The starting design was a 90-residue minibinder whose two helices lay along a helical stretch of its target, an OmpH family outer membrane protein from the Bacteroidota/Chlorobiota group.

Target sequence: MINNVMKTFLLSLLLVMASLTAYAQSSIGIMNPQEVLAELPETQAVEQQLQQFVAERQADFETRYTTWVQDVTTFQESVAEGVLTPQAQEQEEQRLTQLQVELESLEQQFQADLQNRRAQLLNPILERMNLAMEQVAQDQNLSLVINKATAAGDPIIYFASNNAIDITEAVVAQMNSSNETSNEGQNE

Starting binder: MDADSRAFRRFQSEFFLRVFLDPLLEKMMKIMRRLRERMEELKERMKKNNGGGGFGSADDMMAFFQLRRQYRRFNQQYRELLRLQREARR

Computed backbone of the complex, before any changes:
Amino acid sequence: MINNVMKTFLLSLLLVMASLTAYAQSSIGIMNPQEVLAELPETQAVEQQLQQFVAERQADFETRYTTWVQDVTTFQESVAEGVLTPQAQEQEEQRLTQLQVELESLEQQFQADLQNRRAQLLNPILERMNLAMEQVAQDQNLSLVINKATAAGDPIIYFASNNAIDITEAVVAQMNSSNETSNEGQNE
Amino acid sequence: MDADSRAFRRFQSEFFLRVFLDPLLEKMMKIMRRLRERMEELKERMKKNNGGGGFGSADDMMAFFQLRRQYRRFNQQYRELLRLQREARR
Repeated sequence: MINNVMKTFLLSLLLVMASLTAYAQSSIGIMNPQEVLAELPETQAVEQQLQQFVAERQADFETRYTTWVQDVTTFQESVAEGVLTPQAQEQEEQRLTQLQVELESLEQQFQADLQNRRAQLLNPILERMNLAMEQVAQDQNLSLVINKATAAGDPIIYFASNNAIDITEAVVAQMNSSNETSNEGQNE
Repeated sequence: MDADSRAFRRFQSEFFLRVFLDPLLEKMMKIMRRLRERMEELKERMKKNNGGGGFGSADDMMAFFQLRRQYRRFNQQYRELLRLQREARR
């Protein structure tokens, strides 16, 4: 009689106390974006597309570079042998300078185009990762998520106790699950 | 008199070329040749690693361009030395 009322009250109090302790703790998440990217299939596809982008642009550059290397080597041998008139030497120097300027222009354009292409390919993945991280953080009631390391791999966090929740694997799982759903809708 | 003055100027030009300019040009050409060899070695390594597809990854291409920038700095000095050599031969 009293024991049943006591048991119900104790179970209710235990439930309330368990709820209060969970509610009182603010949990901090940590995530390693490099580990997330490394485990995604689309990151490998980005690398392959960047390799294709390089391959598409390299033929003209490689031709000009090969000509430049050959001609500079021949020119310096001629200078060392003393077989050029001053006028011939000056003319060849001017020609090789122009070829080097053309190579430099191609190099600068390539660096800019490659940086833009990398951003174009990576930005959708980074947006998906951010959304997945927000969803996992909400699902686990995290107040804050901090990068474990920079994009370059430099550590930001040197120590995290068991109270810090590493959500890296959960974010990977979330992103791969969404990816699989999208692929199943294709070509059916 | 004029023959003696021309002989003295010729001696000064030949001394400058032989003692200072030619050894410096030779050293610069050695350094530049070594840089070209490193560029070729990097290019061949990138081809090998990427199945013969040229320069390979974007990171390898950036490393190659860094060698080219180093070469450019030496080439600027080399061009000035070539200018001095032309003037000394006149």

The binder's second helix supplied most of the interface. Its Met61, Met62, Phe64 and Phe65 covered a patch around target Phe61, Tyr65 and Phe110, while arginines farther along paired with target glutamates. Each variant was built on the best design so far, called the reference, and compared with it. All structures and effects described here were computed, and none was measured in an experiment.

The first replacement, R36E, changed a first-helix arginine that rested on target Val72 and hydrogen-bonded to Thr73 and Gln76. Upon R36E, the complex was predicted to form far less readily. No reliable binding arrangement emerged, so the cause was uncertain, but glutamate is shorter, reverses the charge and cannot donate hydrogen bonds as arginine does.

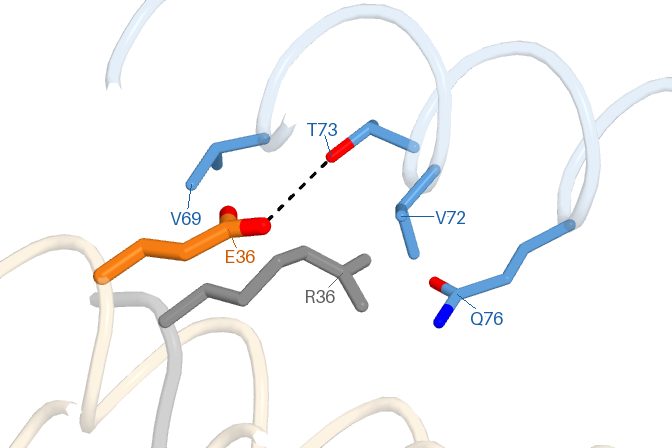
R36E, with the old side chain in gray, the new one in orange, and target Val69, Val72, Thr73 and Gln76 in blue. These views use one predicted model apiece and draw its polar contacts as dashes; the text goes by what most predictions agree on, which may be fewer bonds.

R86L replaced an arginine near the end of the second helix that lay against target Glu90 and formed a salt bridge with Glu93. The binder bearing R86L was modelled as sticking far worse than the reference and could not be placed with confidence. Leucine probably had little to offer this acidic patch.

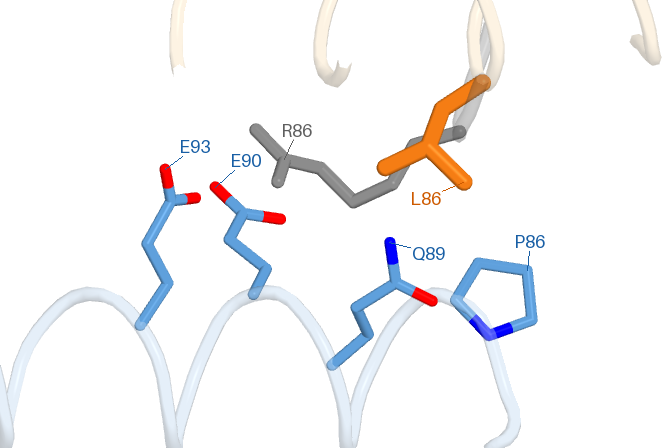
R86L beside target Pro86, Gln89, Glu90 and Glu93.

The next variant combined M39K, F65Y, R79N and Q85R. Binder Met39 had touched target Tyr65, and binder Phe65 had sat among target Phe61, Glu107, Phe110 and Gln111. Binder Arg79 had paired with target Glu93, and binder Gln85 had hydrogen-bonded to target Gln89. The computed outcome was a greatly destabilized complex with no dependable geometry. Putting a charge or hydroxyl against aromatic surface may have been costly, but no single replacement could be blamed.

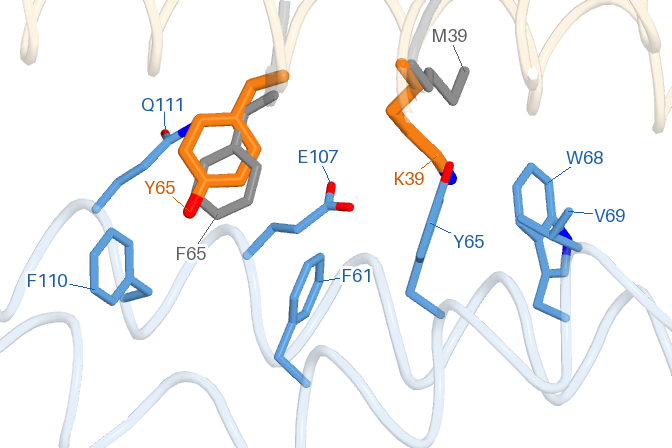
F65Y and M39K, laid onto the earlier design's pose, with target Phe61, Tyr65, Trp68, Val69, Glu107, Phe110 and Gln111.

E40R, G54A, F64H and R86K also came together. Binder Glu40 had hydrogen-bonded to target Tyr65, Gly54 had grazed target Gln58, Phe64 had leaned on target Phe61 and Tyr65, and Arg86 had met target Glu90 and Glu93. Predicted affinity following these replacements fell far below that of the reference. Keeping a positive charge at position 86 did not save the combination, and without a trustworthy structure the individual effects stayed unknown.

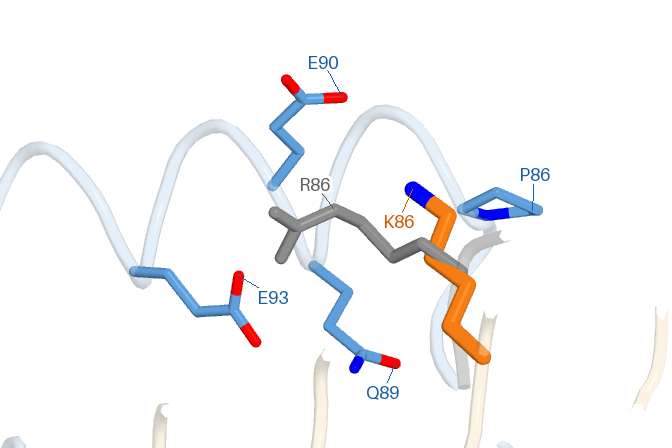
R86K with target Pro86, Gln89, Glu90 and Glu93.

S57M lengthened a serine near the start of the second helix that only brushed target Gln51. The S57M variant was expected to bind more strongly, and it became the reference. Met57 lay across target Gln51, Val54 and Ala55, suggesting that a long, flexible, nonpolar side chain covered surface that serine could not reach. Nearby, binder Gly54 gained a backbone-to-backbone hydrogen bond with target Glu47, and binder Phe55 reached target Val46. Binder Arg36 picked up target Val69 but lost its hydrogen bond to Gln76.

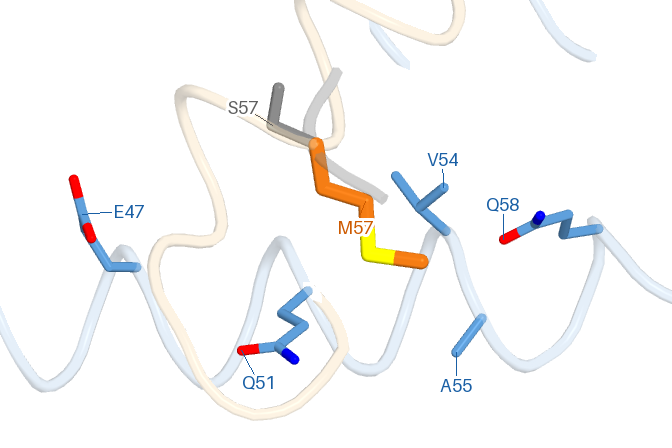
S57M with target Glu47, Gln51, Val54, Ala55 and Gln58.

F64P replaced a second-helix phenylalanine that now rested on target Tyr65. Upon this replacement, the modelled complex formed far less readily and had no convincing arrangement. Proline lacks the backbone NH needed for helical hydrogen bonding, so a distorted helix was a plausible cause, quite apart from the missing aromatic ring.

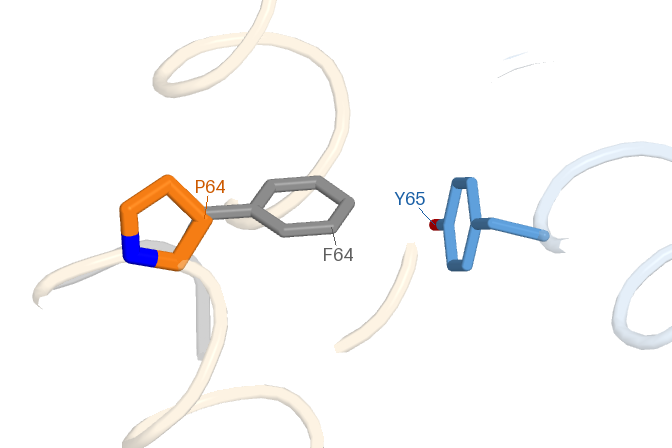
F64P, laid onto the earlier design's pose, with target Tyr65.

L82A trimmed a leucine, late in the second helix, that pressed against target Phe75. The binder bearing L82A was predicted to stick worse than the reference. Alanine merely skimmed target Val79, and its methyl group was presumably too short to keep the hydrophobic contact with the ring.

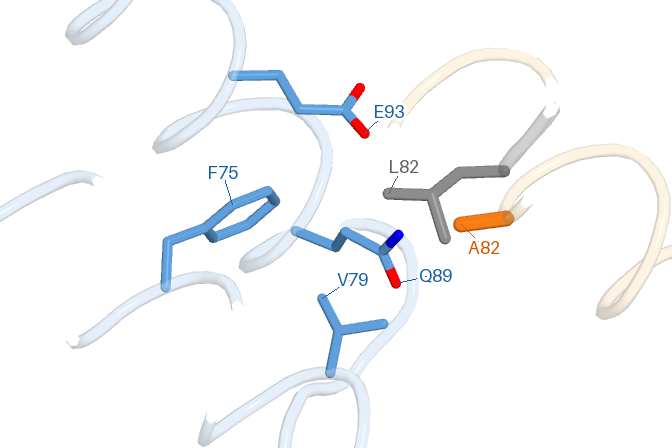
L82A with target Phe75, Val79, Gln89 and Glu93.

R68K altered a mid-helix arginine that lay along target Tyr65, Leu103 and Glu107 and formed a salt bridge with that glutamate. In the prediction, R68K severely destabilized the complex. There was no credible structure to explain why, although positive charge alone was evidently not enough at this position.

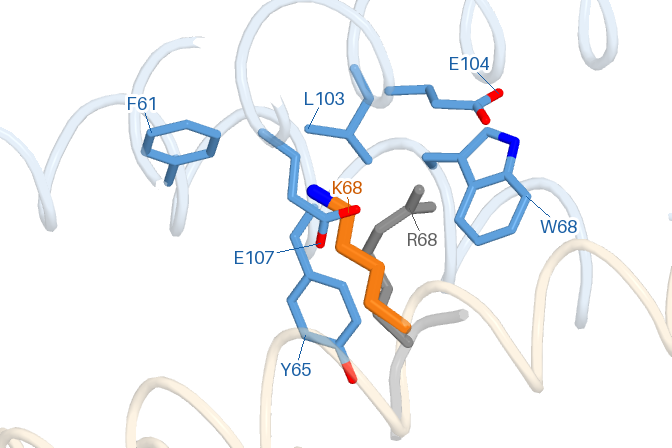
R68K, laid onto the earlier design's pose, with target Phe61, Tyr65, Trp68, Leu103, Glu104 and Glu107.

M62V exchanged a second-helix methionine that reached target Gln111 and Leu114. Computed affinity following M62V decreased relative to the reference. Valine made no lasting contact with the target, although binder Arg36 regained its hydrogen bond to target Gln76. The short, branched side chain probably could not span the gap that methionine had crossed.

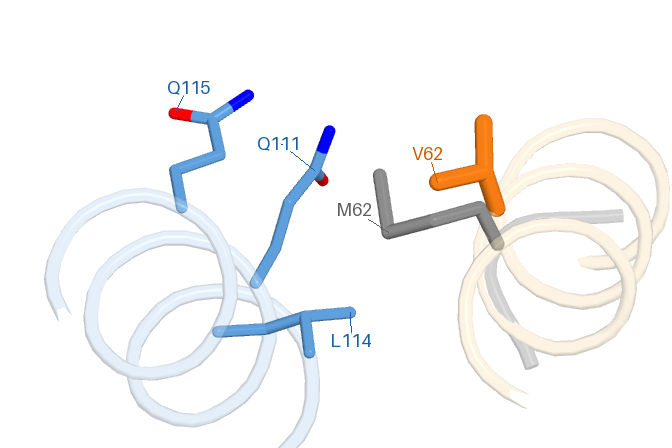
M62V with target Gln111, Leu114 and Gln115.

M62H put histidine in place of the same methionine, against target Gln111 and Leu114. This variant was expected to show far weaker binding than the reference, and its placement was unreliable. A rigid, polar ring was likely a poor partner for the target leucine. Together with the valine result, this pointed to a need for both reach and nonpolar character.

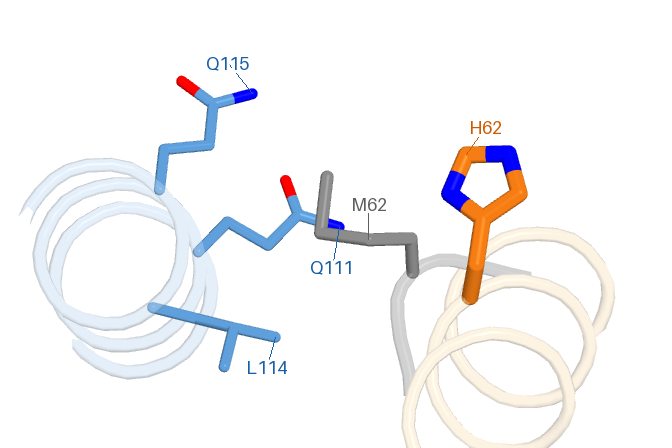
M62H with target Gln111, Leu114 and Gln115.

F55M changed the phenylalanine at the start of the second helix, which nestled among target Val46, Glu47, Leu50 and Leu122. Upon F55M, the complex was predicted to form less readily. Methionine kept target Glu47 and Leu122 but lost Val46 and Leu50, so the broad ring apparently filled this hydrophobic site better than a slender chain.

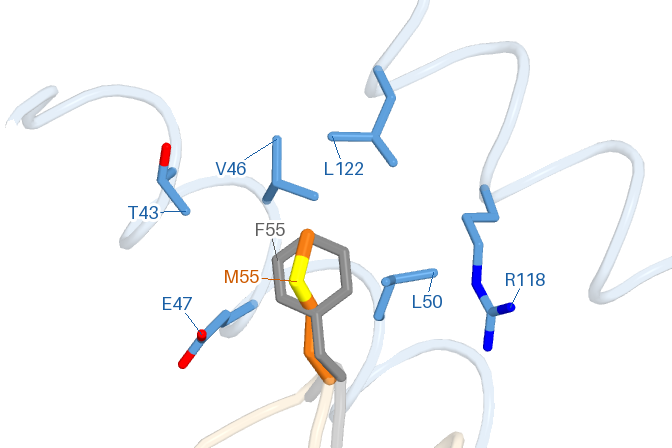
F55M with target Thr43, Val46, Glu47, Leu50, Arg118 and Leu122.

M61G removed a binder side chain that contacted target Gln58, Phe61 and Phe110. The binder bearing M61G stuck far worse than the reference in the modelling, which yielded no well-defined complex. Glycine probably cost twice, by leaving the aromatic patch uncovered and by making the helix less stable.

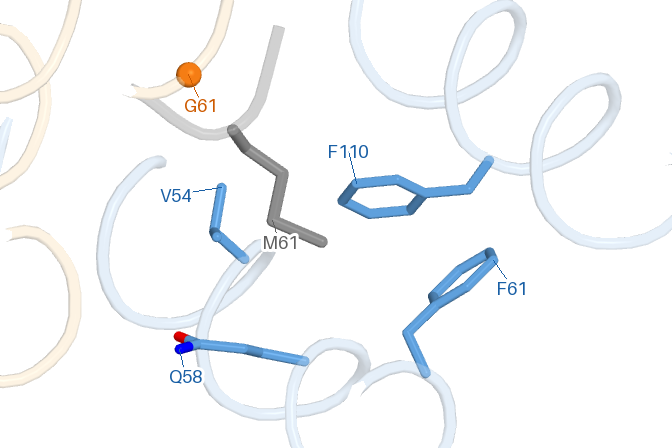
M61G, laid onto the earlier design's pose, with target Val54, Gln58, Phe61 and Phe110.

R68H returned to the arginine that touched target Tyr65 and Leu103 and paired with Glu107. The predicted outcome was a more stable complex, and R68H joined S57M in the reference. His68 sat against target Tyr65 without the salt bridge. Elsewhere, binder Arg36 gained contact with target Thr73, Lys43 hydrogen-bonded to target Thr66, and Phe55 made a backbone hydrogen bond with target Glu47, while binder Met39 left target Tyr65. Since lysine had fared so badly, a compact ring may have suited the space beside the tyrosine and let the helices settle differently.

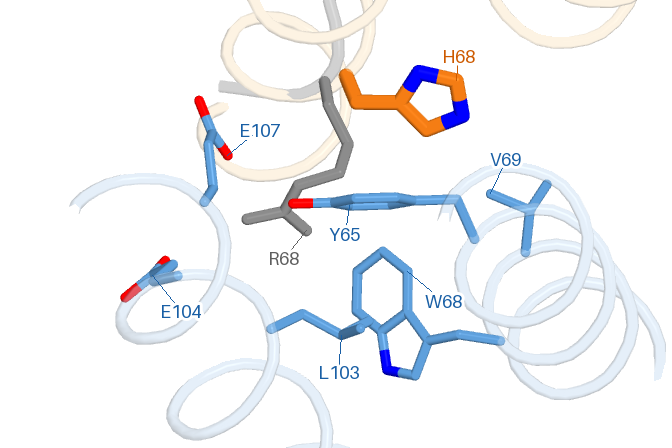
R68H with target Tyr65, Trp68, Val69, Leu103, Glu104 and Glu107.

K43R swapped the first-helix lysine that now hydrogen-bonded to target Thr66. Predicted affinity following K43R was roughly maintained, and the reference kept its lysine. Arginine made only glancing contact with target Glu62 and Thr66, which suggested that the hydrogen bond had contributed little.

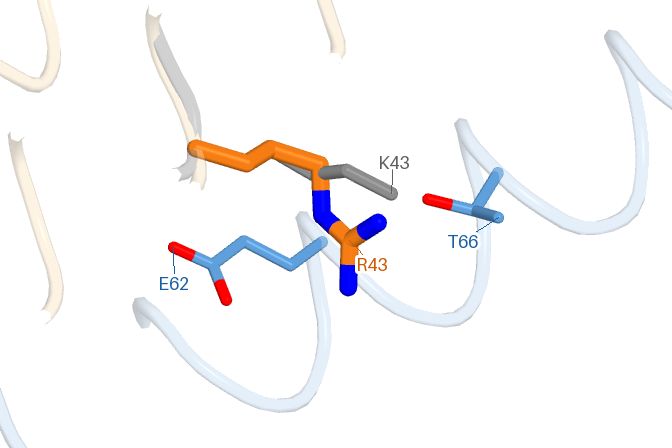
K43R with target Glu62 and Thr66.

R86N shortened the binder arginine that still formed a salt bridge with target Glu93. The R86N variant was expected to bind far more weakly than the reference. Asparagine only grazed target Val79 and Gln89. Binder Met29 and Met32 came away from target Gln76, and Arg36 from target Thr73, while binder Met39, Lys43 and Met62 gained contacts with target Tyr65, Glu62 and Gln115, respectively. As with leucine, losing the long, positive side chain may have released an anchor at this end of the interface.

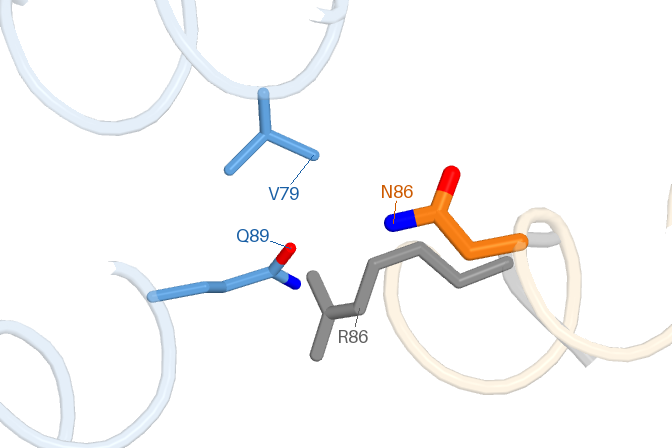
R86N, with the old binder laid onto the new pose, beside target Val79 and Gln89.

G56K, F64I, Y71F and R79L were made together along the second helix. Binder Gly56 had no persistent target contact, Phe64 touched target Phe61, Glu62 and Tyr65, Tyr71 lay on target Trp68, Val69 and Val72, and Arg79 now hydrogen-bonded to target Thr97. Upon these replacements, the complex was computed to form more readily, and all four entered the reference.

Lys56 still had no regular partner, Ile64 just brushed target Glu62, Phe71 kept the tyrosine's partners, and Leu79 rested against target Glu93. Binder His68 added contact with target Phe61 and a backbone hydrogen bond with Tyr65, and binder Met62 reached target Gln115. Binder Met46, Phe55 and Met57 lost target Gln58, Arg118 and Ala55, respectively. Replacing glycine may have steadied the helix, and dropping a hydroxyl may have suited the nonpolar patch, but neither effect was isolated.

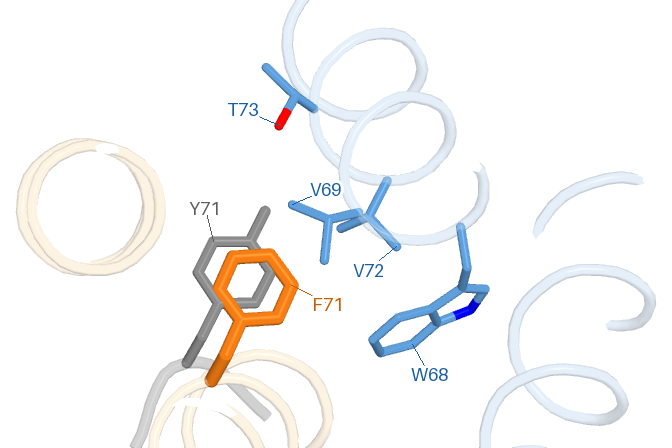
Y71F with target Trp68, Val69, Val72 and Thr73.

L79Q replaced the new leucine lying against target Glu93. In the prediction, L79Q left the complex about as stable as before, so leucine stayed. Glutamine made only light contact with target Phe75 and Glu93, implying that the leucine's packing was not a major contributor.

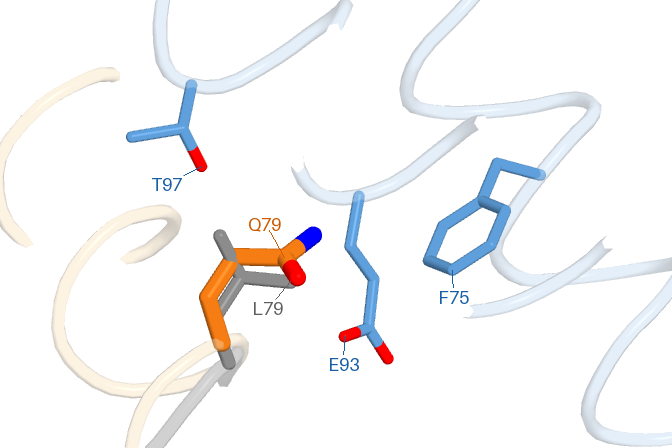
L79Q with target Phe75, Glu93 and Thr97.

The best design carried G56K, S57M, F64I, R68H, Y71F and R79L. It was predicted to bind far better than the start, with a confidently modelled interface.

Final binder: MDADSRAFRRFQSEFFLRVFLDPLLEKMMKIMRRLRERMEELKERMKKNNGGGGFKMADDMMAIFQLHRQFRRFNQQYLELLRLQREARR

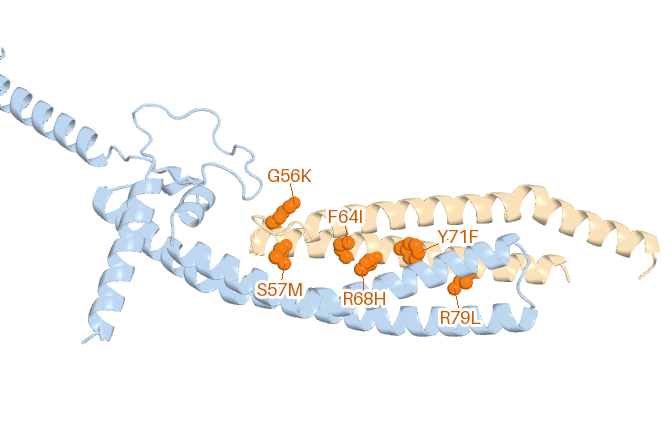
The whole final complex, with the target in pale blue, the binder in pale orange and the side chains that differ from the start as orange spheres.

Overall, the predictions favored a well-formed second helix presenting substantial nonpolar side chains. Binder Phe55 suited the site around target Val46, Leu50 and Leu122. Methionines at binder positions 57, 61 and 62 had the reach to cover target Val54, Phe110 and Leu114 between them, and binder Leu82 covered target Phe75. In the middle, histidine was preferred to arginine or lysine at position 68, beside target Tyr65. Binder Phe65 and Phe71 also lay on target aromatics, though neither position was varied alone.

Among polar positions, the predictions favored keeping arginine at binder positions 36 and 86, even though Arg86 was not among the final model's clear contacts. Positions 43 and 79 tolerated some change, and position 64 accepted isoleucine in combination. The changes to avoid were proline or glycine in the core of the binding helix, smaller or more polar residues at the hydrophobic anchors, a negative charge at position 36 and a neutral residue at position 86.